Tuning a nanobody against a heavy metal transport protein

The target, a heavy metal transport/detoxification protein from Pseudomonadota: MAHQGQGPAGDRVELLMQVEGMTCAGCVEAVTRAIRRLDPEAAVAVDLGQGRVSVTTDAQAIDVAQVLQRAGYEARAMTG

The starting nanobody: QVQLVESGGGLVQAGGSLRLSCAASGFTGTPLIDHWYRQAPGKEREWVAAIVVESGSTHYADSVKGRFTISRDNAKNTVYLQMNSLKPEDTAVYYCNVVAGDPGGGEYDYWGQGTQVTVSA

Computed backbone of the complex, before any changes:
């Protein structure tokens, strides 16, 4: 039995993503929209200065990275 | 012309199961993410589940996690929602939504007409 990996319904966690290419005024909105196409209930916070995006979701980090990549932003999970 | 046709709705007693289908046709772009949404009378449309076409990964709203399963048959371009352990609060019109990519870089949302699910106590 996994200690923290098998929560019941409601297991949303914060994913920290390193995101490149956020150089424009509209990038916060574009990143947020891309992530919410994957998980419409995601909470998204963008730090343009450090190129980091915090996503509260039960979606997998690989899928978050993929939707950001399709929107034109290279992204990697910071814990992986 | 893109068409999304939902089917499989109906009346079922609490604790029962239904399987919804959404058959897609006429795409000029590439399906990227399929969603199910639902809307009960007097409430806002609520997201239910998603499947990422490329990876096959799935995720769910808290209210349905563990009871509903989204899946996809890529050969038929059809997405499914298996709904188990149904509760009266699951009563709603269920809509499929497809996010598709254009070769020119755009993304488009397509919506079905909806199928009614009614769960009696």
């Amino acid at each position: 039995m996994a200690h923290q990996g098998q929560g019941p319904a409601g297991d949303r966690v914060e994913l920290l993503m390193q995101v490149e290419g956020m150089t424009c005024a509209g990038c916060v909105e574009a990143v947020t929209r891309a992530i919410r196409r994957l998980d419409p209930e995601a909470a998204v916070a963008v730090d343009l200065g450090q190129g980091r995006v915090s996503v509260t979701t039960d979606a997998q980090a690989i899928d978050v990275a993929q939707v950001l990549q399709r929107a034109g932003y290279e992204a990697r999970a910071m814990t992986g | 012309q893109v068409q999304l046709v939902e089917s499989g709705g109906g009346l079922v007693q609490a604790g029962g199961s239904l399987r919804l289908s959404c058959a897609a046709s006429g795409f000029t772009g590439t399906p990227l993410i399929d969603h199910w949404y639902r809307q009960a009378p007097g409430k806002e449309r609520e997201w239910v589940a998603a499947i990422v076409v490329e990876s096959g990964s799935t995720h769910y709203a808290d209210s349905v996690k563990g009871r509903f399963t989204i899946s996809r048959d890529n050969a038929k371009n059809t997405v499914y929602l298996q709904m188990n352990s149904l509760k009266p609060e699951d009563t709603a019109v269920y809509y499929c939504n497809v996010v598709a990519g254009d070769p020119g870089g755009g993304e488009y949302d397509y919506w079905g007409q909806g199928t009614q699910v009614t769960v009696s106590a």

The site combines the target's helical residues R37, L38, D63, Q66, V67 and R70 with loops spanning D39 to E41 and D58 to Q60. Numbering runs sequentially along each chain, without an antibody scheme. All structures and outcomes here are computed, not measured. Each variant mutates the nanobody and is compared with the baseline, the best design so far.

How does D109E rank against the baseline in binding? Prediction: level with it. This CDR3 position forms a salt bridge with target R37 as either aspartate or glutamate, so the extra length seems tolerated. The baseline stays.

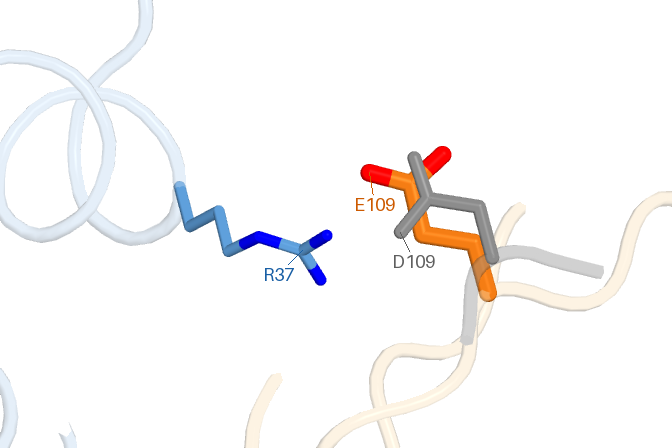
D109E beside target R37, with the old side chain gray, the new one orange and target residues blue. Throughout, dashed lines are the polar contacts of just the one model drawn; only those that persist from model to model count as bonds in the text.

Do S57T, V99L and D109N enhance binding? Prediction: no, they diminish it. In the baseline, S57 hydrogen-bonds to target Q60 and D63, while V99 and D109 engage target R37. Asparagine cannot form D109's salt bridge, but without a reliable pose the cause is uncertain. All are dropped.

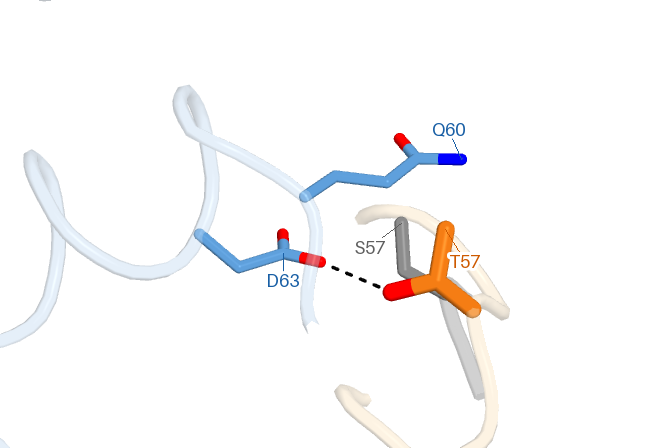
S57T with target Q60 and D63.

What is the net effect of H59I on binding? Prediction: a large gain. The CDR2 histidine hydrogen-bonds to the backbone of target L38 and lies against target D39, D58 and A59. Isoleucine gives up that bond and packs against L38, D39 and A59, while binder S57 loses its bond to target Q60. Nonpolar packing apparently outweighs both losses. This becomes the baseline.

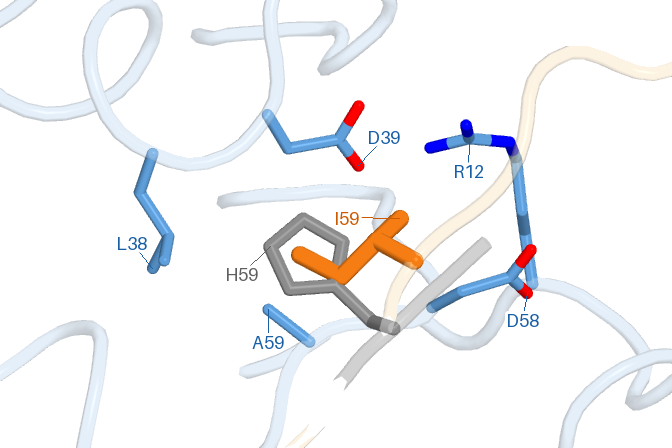
H59I with target R12, L38, D39, D58 and A59.

True or false: A50L, E54Q and V99W strengthen binding. Prediction: false; binding weakens. L50 presses on target L38 and W99 on target R37 and V67, where the smaller originals only graze the surface. Position 54 still just brushes target Q66. The added contacts don't explain the loss, and the baseline stands.

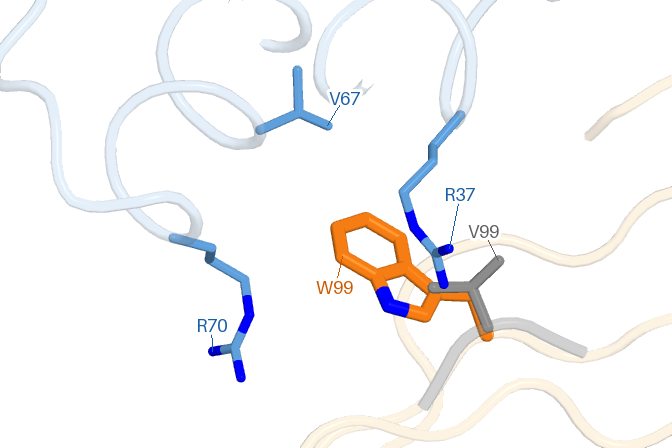
V99W with target R37, V67 and R70.

Would V52P, E107D and D109E change binding? Prediction: essentially no. P52 adds target L38 to its contact with target D63. D107 keeps the salt bridge to target R37, bonds to it through the backbone and also pairs with target R70, but E109 loses its bridge. Gains and losses may cancel, and none is kept.

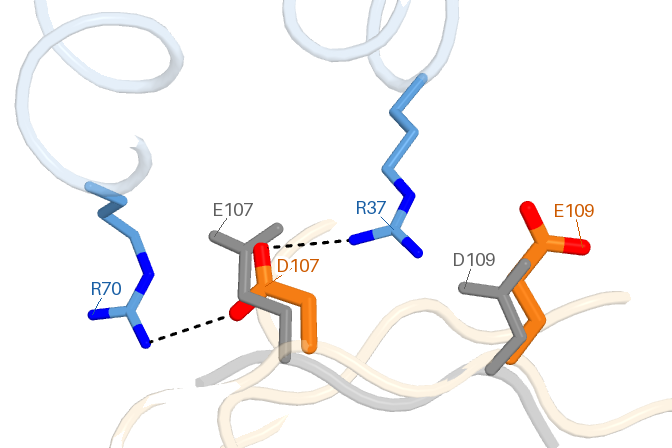
E107D and D109E with target R37 and R70.

Where do L32D, A50Y and S55D rank against the baseline? Prediction: far below it. No dependable pose emerges. Plausibly, tyrosine crowds the space by target L38, or D55 repels target D63, serine's hydrogen-bond partner. L32's packing against target R70 is also at stake. The variant is discarded.

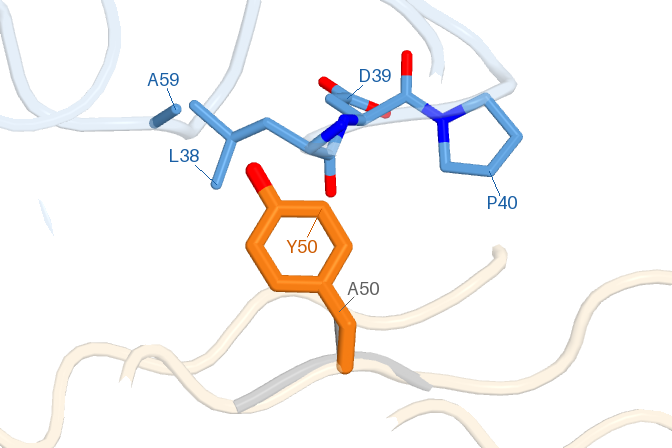
A50Y laid onto the earlier design's pose, with target L38, D39, P40 and A59.

Is binding enhanced by G29E, L32F and V99I? Prediction: yes, enhanced. In CDR1, L32 rests on target R70 alone, whereas F32 spreads across target Q66, V67 and R70. I99 firms up valine's glancing contact with target R37, and the binder's G101 backbone gains a hydrogen bond to R70. Position 29 has no lasting contact either way. Fuller packing probably helps, though credit is shared. All three carry forward.

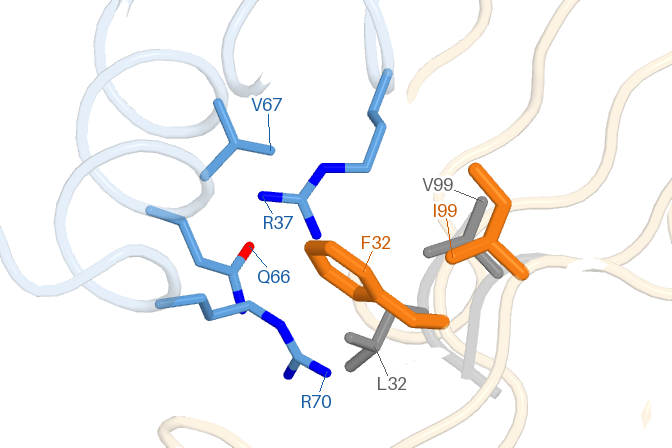
L32F and V99I with target R37, Q66, V67 and R70.

What do V52N, S55G and E107A do to binding overall? Prediction: a large net loss. V52 and S55 only skim the target in this baseline, but E107 bridges target R37 and R70. Removing that acid is a reasonable suspect, though the pose is too uncertain to tell. The baseline holds.

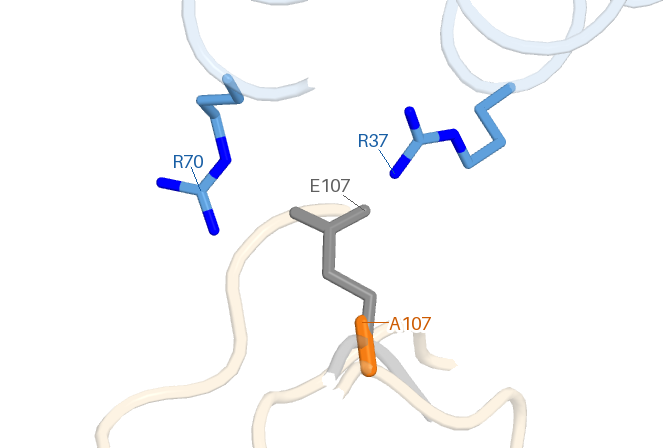
E107A laid onto the earlier design's pose, with target R37 and R70.

True or false: V52R, E54D and G101E strengthen binding. Prediction: false; it gets much weaker. The variant has no convincing pose. Arginine may be too long for valine's spot near target L38 and D63, and replacing flexible G101 may disturb its backbone bond to target R70. The set is rejected.

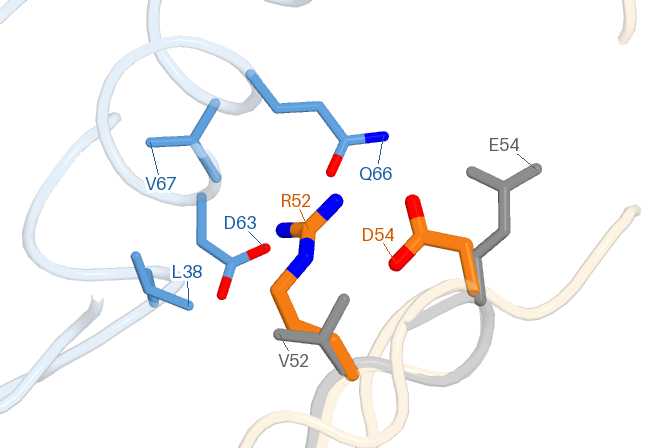
V52R and E54D laid onto the earlier design's pose, with target L38, D63, Q66 and V67.

Would P31I, E54D and D102T make the nanobody bind differently? Prediction: yes, more strongly. D54 hydrogen-bonds to target Q66, which the longer glutamate only brushes. Neither I31 nor T102 makes steady contact, though D102 grazes target R70. Binder E107 gains a backbone bond to target R37, and binder D62 leaves the like-charged target E41, while F32 loses target Q66 and V67. No single cause is isolated. This is the new baseline.

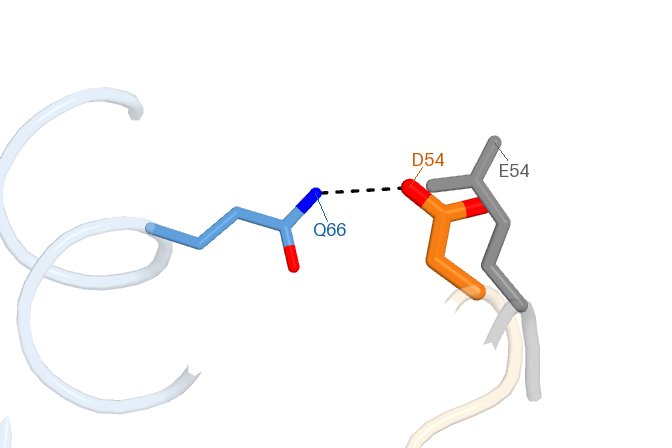
E54D with target Q66.

How do F32Y, S57E and E107Q rank? Prediction: far below the baseline. No pose can be trusted. E57 would put an acid beside target D63, where serine hydrogen-bonds, and Q107 cannot form salt bridges with target R37 and R70. F32Y adds a hydroxyl to the ring against R70. None carries forward.

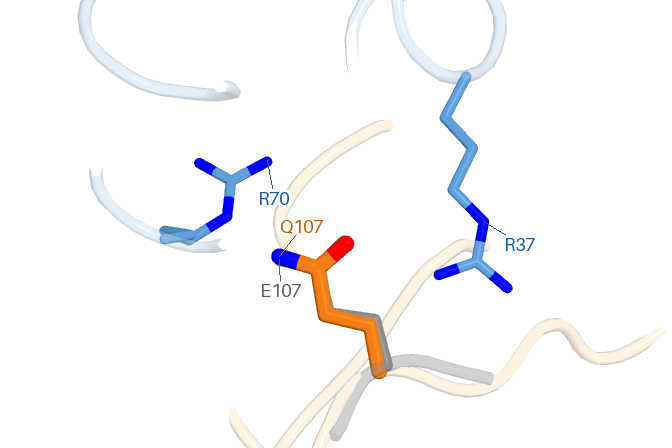
E107Q laid onto the earlier design's pose, with target R37 and R70.

Do I33Y, P103D and E107W enhance binding? Prediction: no, it is essentially unaltered. W107 trades glutamate's salt bridges for packing on target R37, V67, R70 and A71. Y33 keeps isoleucine's contact with target L38, adds V67 and hydrogen-bonds to R70. Binder D103 and D54 now pair with R70, perhaps compensating for the missing acid. The baseline remains.

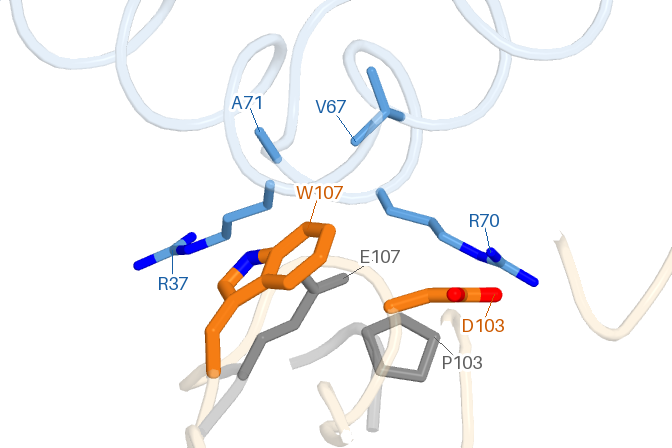
E107W and P103D with target R37, V67, R70 and A71.

What is the net effect of F32I, V52I and I59H? Prediction: a large loss of binding. The pose is unresolved, but restoring histidine beside target D39, D58 and A59 reverses an earlier gain. Removing F32's ring from target R70 and enlarging V52 beside target D63 may also contribute. These are set aside.

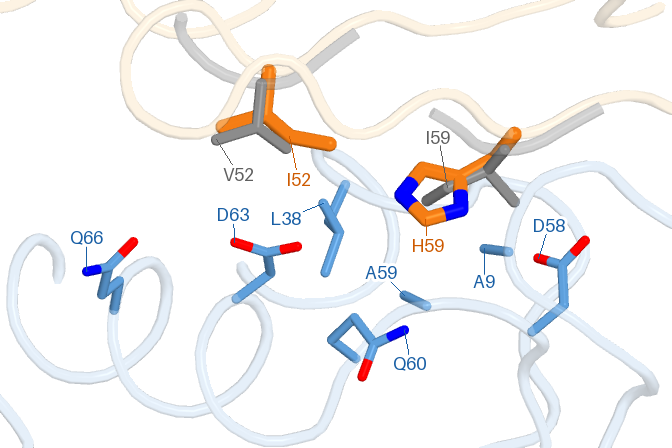
I59H and V52I with target A9, L38, D58, A59, Q60, D63 and Q66.

True or false: V52I, S57I and D109E strengthen binding. Prediction: false; binding falls sharply. I52 adds contact with target L38, but I57 swaps serine's hydrogen bond to target D63 for packing on Q60 and D63, possibly covering that acid without satisfying it. Target R37 also loses its salt bridge from position 109 and its backbone bond from E107. The baseline is retained.

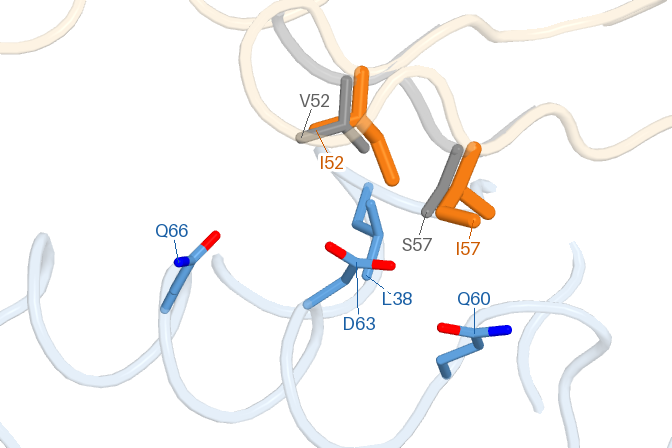
V52I and S57I with target L38, Q60, D63 and Q66.

Would A50L, V52I and E107K alter binding? Prediction: yes, it becomes far weaker. With no credible pose, the likely explanation is chemical: lysine brings positive charge between target R37 and R70, where glutamate complements both. Extra bulk near target L38 and D63 may add strain. Nothing is adopted.

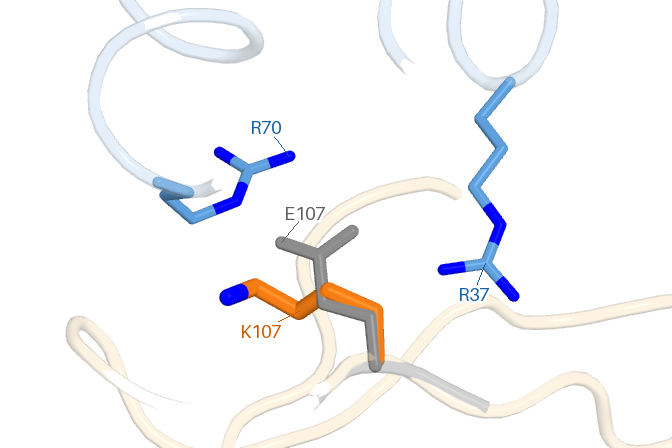
E107K laid onto the earlier design's pose, with target R37 and R70.

Where does H35W rank in binding? Prediction: far below the baseline. Tryptophan keeps histidine's hydrogen bond to the target R37 backbone but packs on R37 instead of target P40. Binder I33 loses target L38, and E107 loses its bonds to R37. The larger ring seems to shift the interface, and binder D62's new bonds to target R12 and E41 don't compensate. H35 stays.

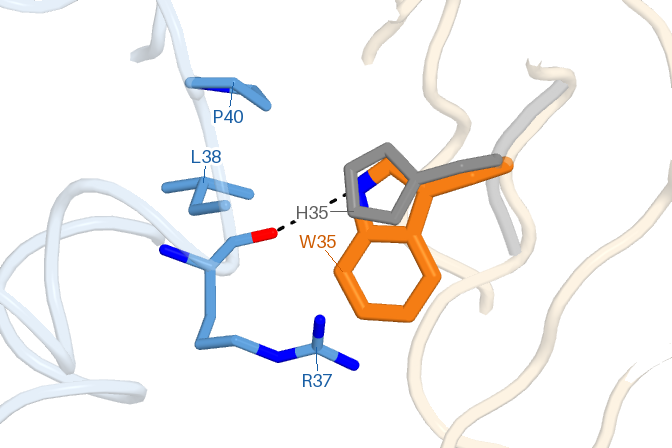
H35W with target R37, L38 and P40.

The best design carries G29E, P31I, L32F, E54D, H59I, V99I and D102T. It has a confidently modelled interface and is predicted to bind far better than the start.

Its sequence: QVQLVESGGGLVQAGGSLRLSCAASGFTETIFIDHWYRQAPGKEREWVAAIVVDSGSTIYADSVKGRFTISRDNAKNTVYLQMNSLKPEDTAVYYCNVIAGTPGGGEYDYWGQGTQVTVSA

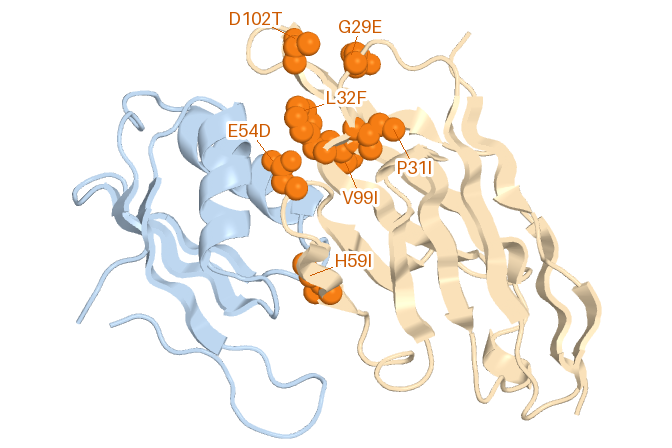
The final complex, with the target pale blue, the binder pale orange and side chains that differ from the start as orange spheres.

What does this target want? The predictions most clearly favor isoleucine over histidine at binder position 59, against the target's D39 and A59, and histidine over tryptophan at 35, by the R37 backbone and P40. Binder F32, I33 and W47 supply packing on target R70, L38 and P40, respectively. Small polar side chains suit CDR2, with D54 bonding to target Q66, and S55 and S57 to target D63. Acids at 107 and 109 complement the target's arginines, though tryptophan at 107 is tolerated in a variant with other acids reaching R70. Framework K65 pairs with target D58.

On evidence from combined mutations only, the predictions discourage acids facing target D63, positive charge at 107, and larger side chains at 50 and 52.